# Nanobody substitutions against archaeal ribonuclease VapC

Target, ribonuclease VapC: MTVPDRVVFDAEPLIAHADDEPGSAAVEEYLDAVAAGGARGYLSRVNRTEVRYAIARKYDRDTADEYLGWLTALGVESVDVEETWFEASEHVLAHNPALGDAFALATADRAGATLLVGGDDDYDAVESVPIERFRDGSA

Starting nanobody, numbered sequentially along the chain: QVQLVESGGGLVQSGDSLRLSCTASGRILMYFNVGWYRQAPGKRRELVADITVLGKTNYADSVKGRFTISRDNTKDTVYLQMNSLKPEDTAVYYCNARKPLRPEGYWGKGTQVTVSS

In silico complex, binder last:
């Protein structure tokens, strides 16, 4: 699989990776590329929030913080709400995605990046952002 | 594949110090939680100390205050400084590297530490 030069991670791929779900190995290929300097990785602060509480609910706060700190150490860059809120609102108006998805899309627009998502059909109508899925949508 | 090499073991006397090293090839160990484990003959392998990617450390009660784990990411190496060694510290010491929240990790072949009275 060829990893794009720039990738934004939606929350679902990272949560699945953290929990070692089906498709985790595919997400790890993107993360390995970021660590090696072969790709630039991004994560919206909103999606980072979602990853944190999802992992903390299943494990604990320390585990969630360890995982997020690991993403930062690999070189995954956080993108703040201040940078993306307007474009996120435009995505909500155009496509009616969940709010976290809107910020993921806005982050991809800003970075000129491909958005890595789960098997969710919410992205089928989005034409402005290249989309890659880490798995076929089965849970 | 991650290959881990332990070094620094040997025969020492009670009260001596040793420093173990765990080195990976490829400058990748900085992305792993790393633990030192030990196994004496006829006993189960037990955790001695570990250090997370963020540098948080944890120690077995039996070594706390005597052993120190540290990492040098520029050398792709994790160290175990063992002070005030006792005969009961005699074991093969193994390095384990595991990405956060992964069920499997990589093991080195081990290095023997023998502490005579």
């Amino acid at each position: 699989m060829t990893v794009p030069d720039r990738v934004v991670f939606d929350a679902e791929p990272l949560i699945a990776h953290a929990d070692d779900e089906p498709g985790s190995a595919a997400v790890e290929e993107y993360l390995d590329a970021v660590a090696a300097g072969g790709a630039r990785g991004y994560l919206s602060r909103v999606n980072r929030t979602e990853v944190r509480y999802a992992i903390a609910r299943k494990y604990d706060r320390d585990t969630a913080d360890e995982y997020l700190g690991w993403l930062t150490a690999l070189g995954v860059e956080s993108v703040d709400v201040e940078e993306t809120w307007f474009e996120a609102s435009e995505h909500v108006l155009a496509h009616n995605p969940a709010l976290g998805d809107a910020f993921a899309l806005a982050t991809a627009d800003r970075a000129g990046a491909t958005l890595l998502v789960g098997g969710d059909d919410d992205y089928d109508a989005v034409e402005s952002v290249p989309i890659e899925r880490f798995r076929d949508g089965s849970a | 594949q991650v290959q881990l090499v332990e070094s620094g073991g040997g025969l020492v006397q009670s009260g001596d110090s040793l420093r173990l090293s765990c080195t990976a090839s490829g400058r990748i160990l900085m992305y792993f939680n790393v633990g030192w484990y030990r196994q004496a003959p006829g006993k189960r392998r037990e955790l001695v100390a570990d250090i997370t990617v963020l540098g948080k450390t944890n120690y077995a009660d039996s070594v706390k205050g005597r052993f120190t784990i540290s990492r040098d990411n520029t050398k792709d190496t994790v160290y175990l400084q063992m002070n005030s060694l006792k005969p009961e510290d005699t074991a093969v010491y193994y390095c384990n590297a595991r990405k956060p929240l992964r069920p499997e990790g990589y093991w080195g072949k081990g290095t023997q530490v023998t502490v005579s009275s």

All structures here are computed, and every effect on binding comes from a calculated interface score rather than an experiment.

## K56S

K56, in the binder's CDR2, forms a salt bridge with target D62. The candidate with serine here is superior to the starting design by the score and becomes the reference.

S56 has no steady contact with the target, and binder T52 stops packing on target E66. In CDR3, however, R102 gains a salt bridge with target E28 and P103 packs against target D20. The lysine's charge pair appears dispensable, and removing it may let CDR3 settle more favorably.

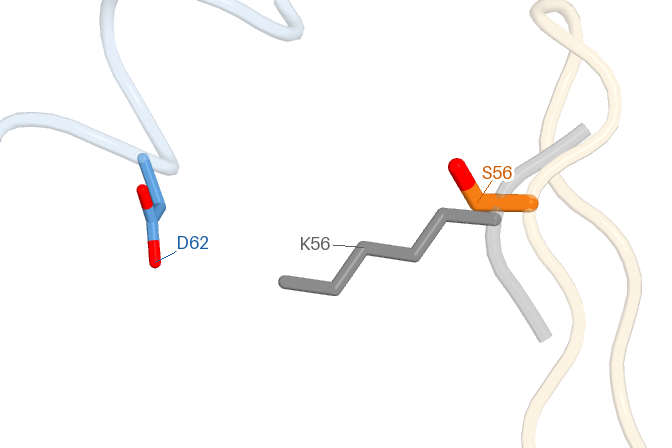
K56S near target D62, with the old side chain in gray, the new one in orange and target residues in blue. Each close-up shows one of several predicted models, with close polar atoms joined by dashes; the text goes by what most predictions agree on, which may be fewer bonds.

## L101I

L101, in CDR3, sits among target A18, I55, Y59, T63 and Y67. With isoleucine in its place, the design ranks lower, and the reference stays.

The model cannot place this candidate reliably. Isoleucine is as hydrophobic as leucine but branches closer to the backbone, which may fit poorly with the loop as it sits in this design.

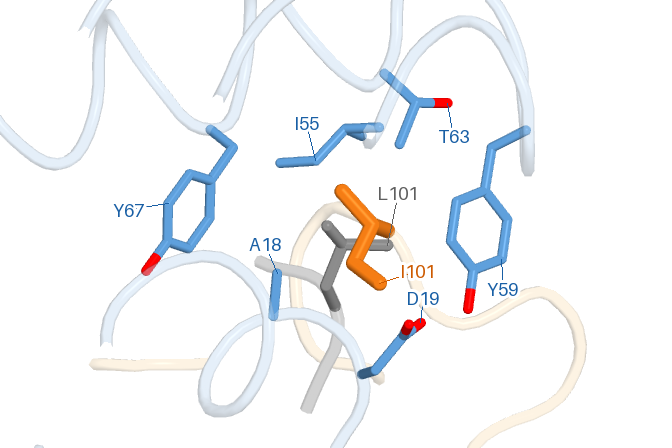
L101I with target A18, I55, Y59, T63 and Y67.

## G55D + L101I

Binder G55, in CDR2, has no lasting target contact, while L101 fills the largely hydrophobic pocket around target A18 and Y59. The modelled interface deteriorates sharply, and neither substitution is kept.

No dependable binding geometry emerges. The drop exceeds that for L101I alone, so aspartate may add a cost, perhaps by restricting a flexible turn or bringing negative charge toward an acidic surface.

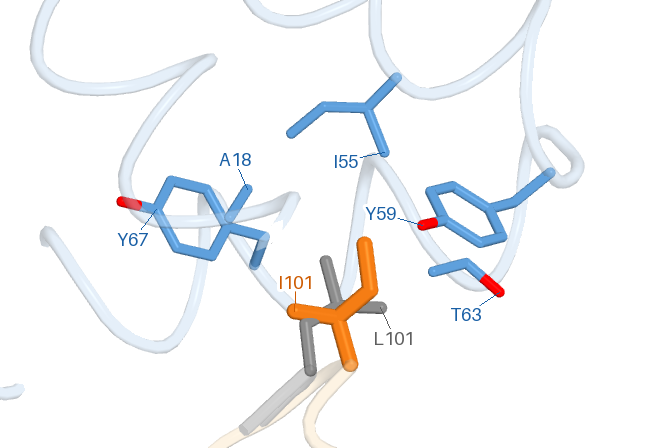
L101I with target A18, I55, Y59, T63 and Y67.

## R102P

R102, in CDR3, forms salt bridges with target D20 and E28, hydrogen bonds to S24 and the backbone of H17, and packs on H17. The proline candidate is expected to be a much weaker binder and is dropped.

Its placement is uncertain. Proline has neither the charge nor the hydrogen bond donors of arginine, and it constrains the backbone, so it probably cannot serve this polar site.

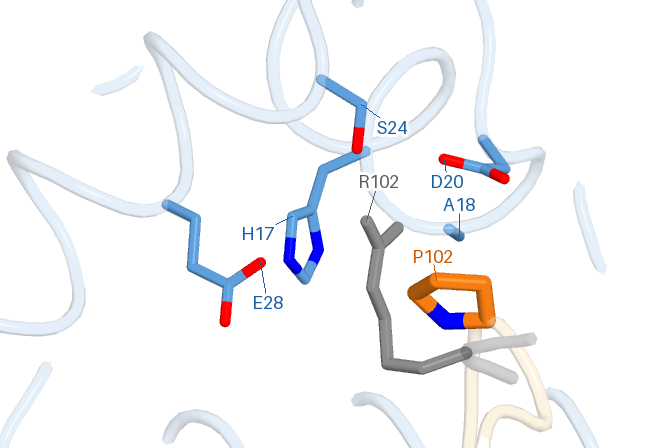
R102P with target H17, A18, D20, S24 and E28.

## N33Y

N33, in CDR1, hydrogen bonds to target E66. Tyrosine here is far inferior by the score, so asparagine stays.

The prediction settles on no clear arrangement. A bulky ring may not fit where the small amide meets the target helix.

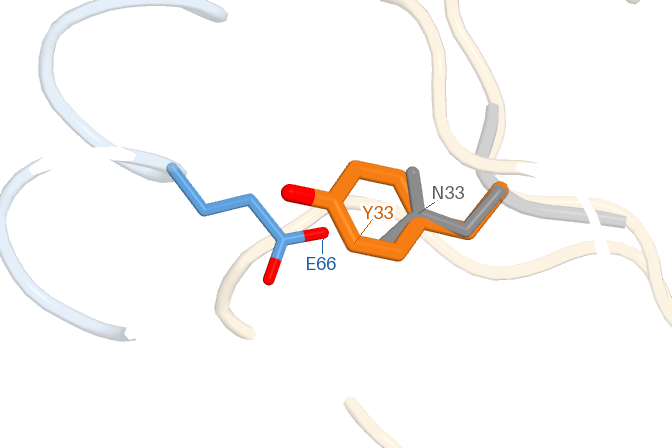
N33Y near target E66, with the variant laid onto the earlier design's pose.

## Y31F + R102N

Y31, in CDR1, packs on target A35 and L74, hydrogen bonds to the backbone of A35, and has a backbone hydrogen bond with W70. Binder R102 pairs with target D20 and E28. The candidate ranks far lower and is set aside.

Its contacts cannot be read with confidence. Phenylalanine lacks the tyrosine hydroxyl, and asparagine lacks arginine's reach and charge. Either loss could matter, although the second is consistent with R102P.

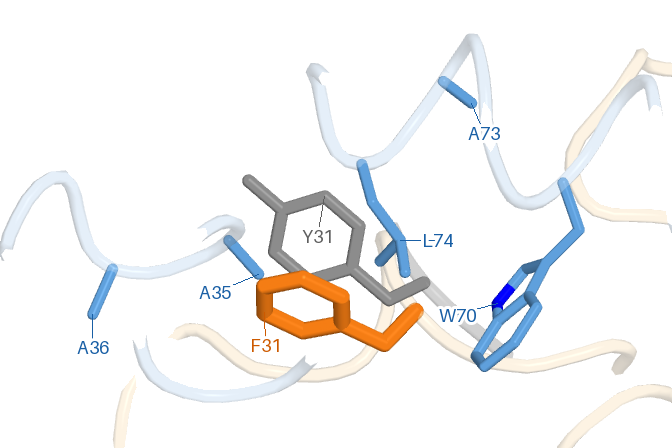
Y31F with target A35, W70, A73 and L74, the variant laid onto the earlier design's pose.

## L54T + P103H

L54, in CDR2, rests on target G69, and P103, in CDR3, rests on target D20. The modelled interface improves, making this candidate the reference.

T54 still touches G69 and now also packs on and hydrogen bonds to target E66. Binder T52 and S56 hydrogen bond to E66 too, while N33 and P100 lose contact with it and L101 loses target Y67. H103 makes no steady contact. Hydroxyls gathering around a carboxylate are a plausible source of the gain, but the two substitutions are not separated.

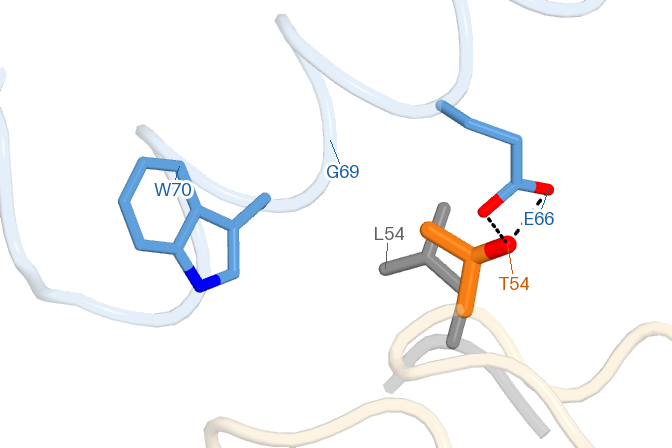
L54T with target E66, G69 and W70.

## L101I + H103P

Binder L101 now contacts target A18, Y59 and T63, and H103 has no regular partner. The pair is predicted to give a much weaker binder, leaving the reference unchanged.

The model finds no convincing docking. Proline at 103 is compatible with the earlier references, so suspicion falls on isoleucine, though this candidate cannot confirm it.

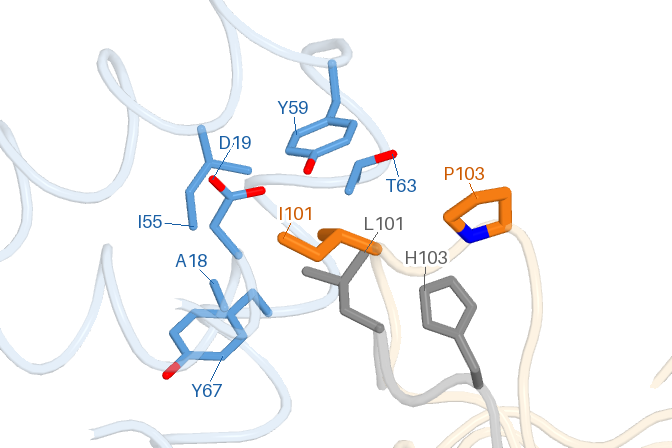
L101I + H103P with target A18, D19, I55, Y59, T63 and Y67.

## V53G + S56Y

In CDR2, V53 packs against target W70 and S56 hydrogen bonds to target E66. By the score the candidate is far inferior, and both substitutions are discarded.

The binding mode is unresolved. Glycine removes a nonpolar contact with the tryptophan, while tyrosine may crowd the polar group around E66. Their separate costs are unknown.

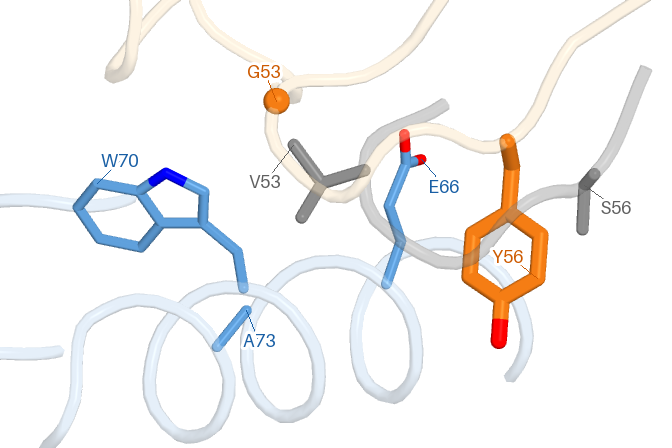
V53G + S56Y with target E66, W70 and A73.

## Y31H

Binder Y31 lies against target A35, A73 and L74, with a backbone hydrogen bond to W70. Histidine ranks about level with it, and the reference retains tyrosine.

H31 keeps these contacts except for A73. Binder R102 trades its hydrogen bond to the backbone of target A18 for one to S24. A smaller ring apparently suffices at position 31, which suggests that the tyrosine hydroxyl is not essential.

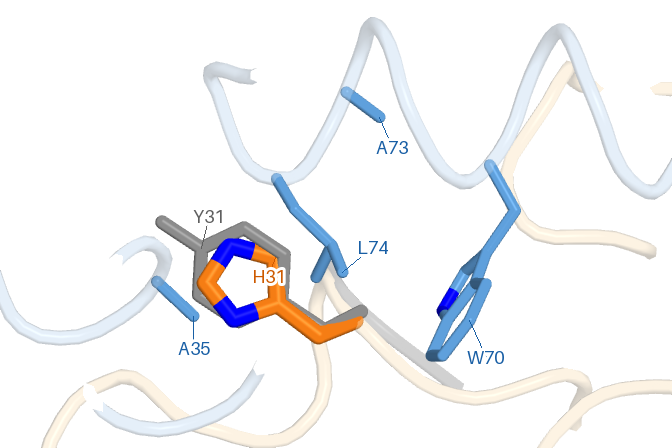
Y31H with target A35, W70, A73 and L74.

## T54L + K99E

Binder T54 contacts target E66 and G69. K99, in CDR3, forms salt bridges with target E28 and D32 and packs on W70. The modelled interface deteriorates greatly, and the pair is rejected.

No trustworthy complex is predicted. Glutamate at 99 would face acidic residues, making repulsion a likely cause. Leucine also gives up the hydrogen bond to E66, so the charge reversal may not be the whole explanation.

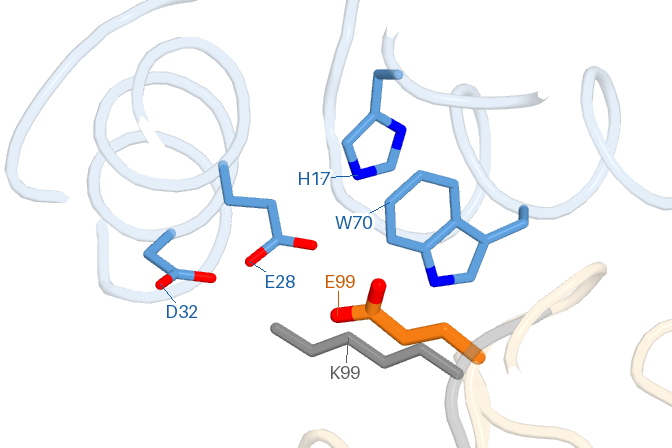
K99E with target H17, E28, D32 and W70.

## L101I

The substitution now comes alone on the reference carrying T54 and H103, where L101 touches target A18, Y59 and T63. It ranks far lower and is not adopted.

Again the binder's position is uncertain. The poor result needs no help from H103P, which supports the idea that isoleucine is a bad fit in this version of the interface.

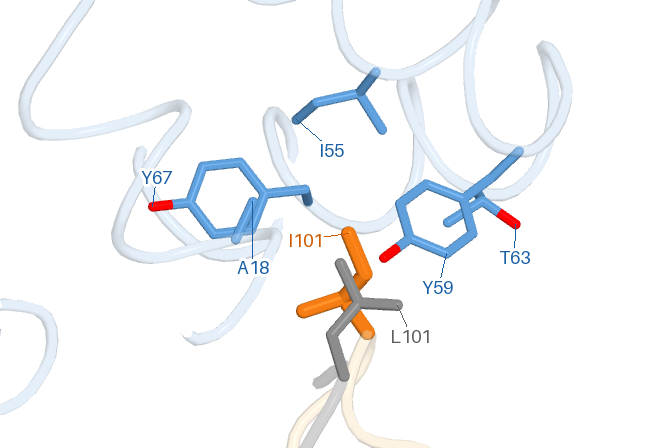
L101I with target A18, I55, Y59, T63 and Y67.

## T54S + R102T

Binder T54 hydrogen bonds to target E66 and packs on E66 and G69. R102 hydrogen bonds to target H17 and A18, packs on H17 and D20, and pairs with E28. A much weaker binder is expected, so the reference holds.

The model offers no reliable contacts. Serine retains a hydroxyl, whereas threonine cannot match arginine's charge or length. R102T is therefore the likelier cause, though it is not isolated.

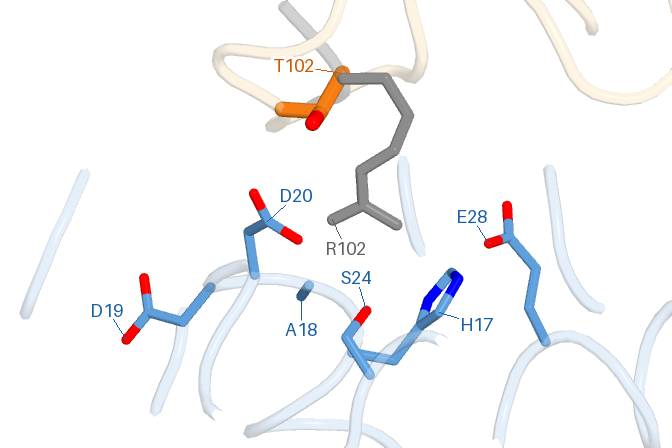
R102T with target H17, A18, D20, S24 and E28.

## T54Y

Binder T54 sits close against target E66 and G69. The tyrosine candidate is far inferior by the score and is not carried forward.

It has no well-defined position on the target. Tyrosine's hydroxyl lies much farther from the backbone than threonine's, and its ring may be too large to sit against this helix.

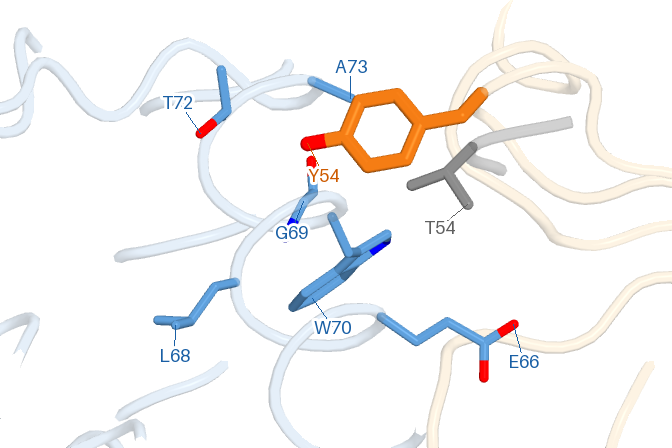
T54Y with target E66, G69, W70 and A73.

## F32P + L101I

Binder F32, in CDR1, makes no steady target contact, and L101 packs on target A18, Y59 and T63. This candidate ranks far higher and becomes the reference.

The nanobody shifts on the target. P32 packs on target W70, and I101 adds target I55 and Y67 to the leucine's contacts. Binder Y31 loses its contacts with target A35, W70 and L74, while R27 gains a salt bridge with target D32 and packs on A35 and A36.

Because L101I alone fares badly on the same reference, F32P is what reverses its outcome. Proline may reshape CDR1 and permit a pose that accommodates isoleucine. Whether F32P would do as well with leucine is untested.

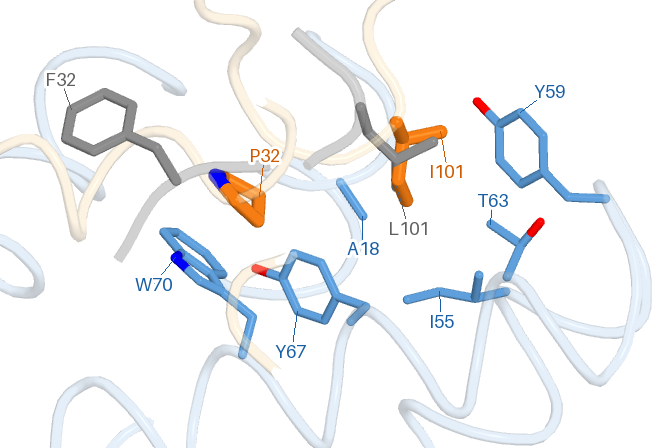
F32P + L101I with target A18, I55, Y59, T63, Y67 and W70.

## T54L

In the shifted pose, binder T54 has no steady target contact. With leucine the modelled interface is essentially unchanged, and the reference keeps threonine.

L54 packs on target G69, with no evident benefit. Threonine's hydrogen bond to target E66 is already gone, which probably explains why replacing it costs little here.

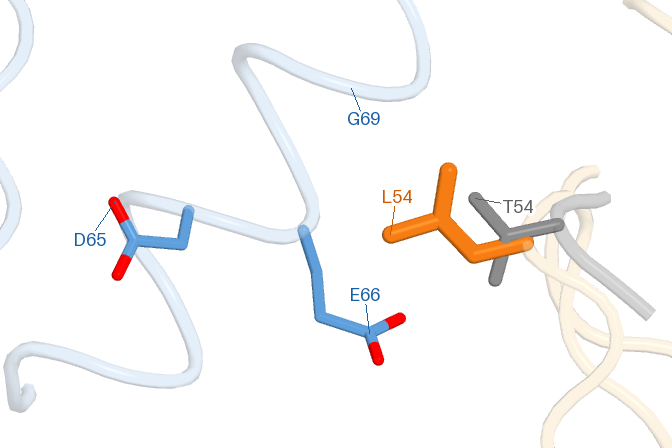
T54L with target D65, E66 and G69.

## R27N + I101T

R27, in CDR1, pairs with target D32 and packs on A35 and A36. Binder I101 sits among target A18, I55, Y59, T63 and Y67. The candidate is expected to be a weaker binder, and neither substitution is retained.

N27 only grazes A35. T101 hydrogen bonds to the backbone of A18 and packs on A18 and Y59, but loses the rest of the pocket. Binder K99 gains packing on target W70, and P100 on E66. These gains apparently fail to offset the lost salt bridge and hydrophobic contact, whose costs cannot be separated.

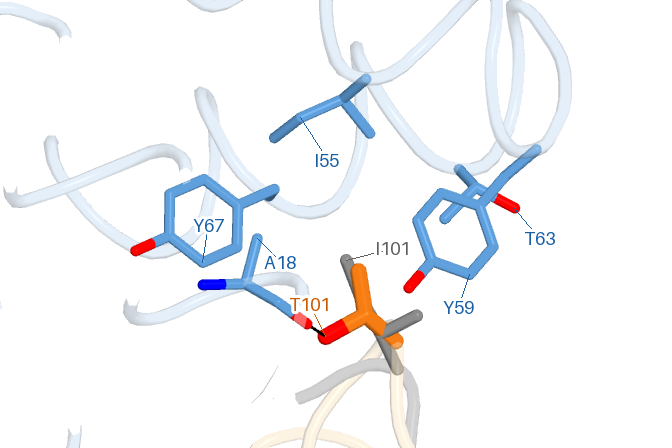
I101T with target A18, I55, Y59, T63 and Y67.

## Final design

The best design overall carries F32P + L54T + K56S + L101I + P103H. It ranks far above the starting nanobody, and its interface is predicted with confidence.

Final sequence: QVQLVESGGGLVQSGDSLRLSCTASGRILMYPNVGWYRQAPGKRRELVADITVTGSTNYADSVKGRFTISRDNTKDTVYLQMNSLKPEDTAVYYCNARKPIRHEGYWGKGTQVTVSS

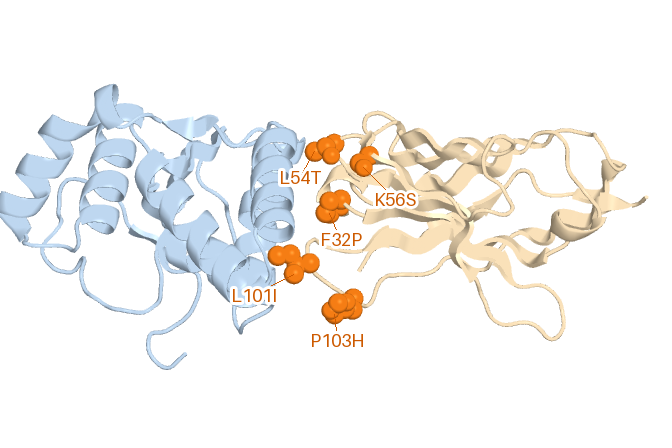
The final complex, with the target in pale blue, the binder in pale orange and side chains that differ from the start as orange spheres.

## What the predictions favor against VapC

The predictions favor positive side chains facing the target's acidic residues: binder R27 at D32, K99 at E28 and R102 at D20. R102 also hydrogen bonds to target S24 and the backbone of H17 and A18, and every candidate replacing it ranks far lower. Not every salt bridge is needed, as K56S shows.

Nonpolar packing carries the rest. Binder M30, P32, V53 and P100 surround target W70, with L29 and M30 reaching L74. Position 101 suits an aliphatic side chain in the pocket formed by target A18, I55, Y59, T63 and Y67. Isoleucine is favored there only alongside P32, so a substitution that fares badly alone can still belong in a better combination.

The predictions argue against tyrosine at binder positions 33 and 54. With less certainty, since these changes come in pairs, they also discourage acidic residues at 55 and 99, glycine at 53, tyrosine at 56, asparagine at 27 and threonine at 101. In the final pose, position 54 accepts either threonine or leucine.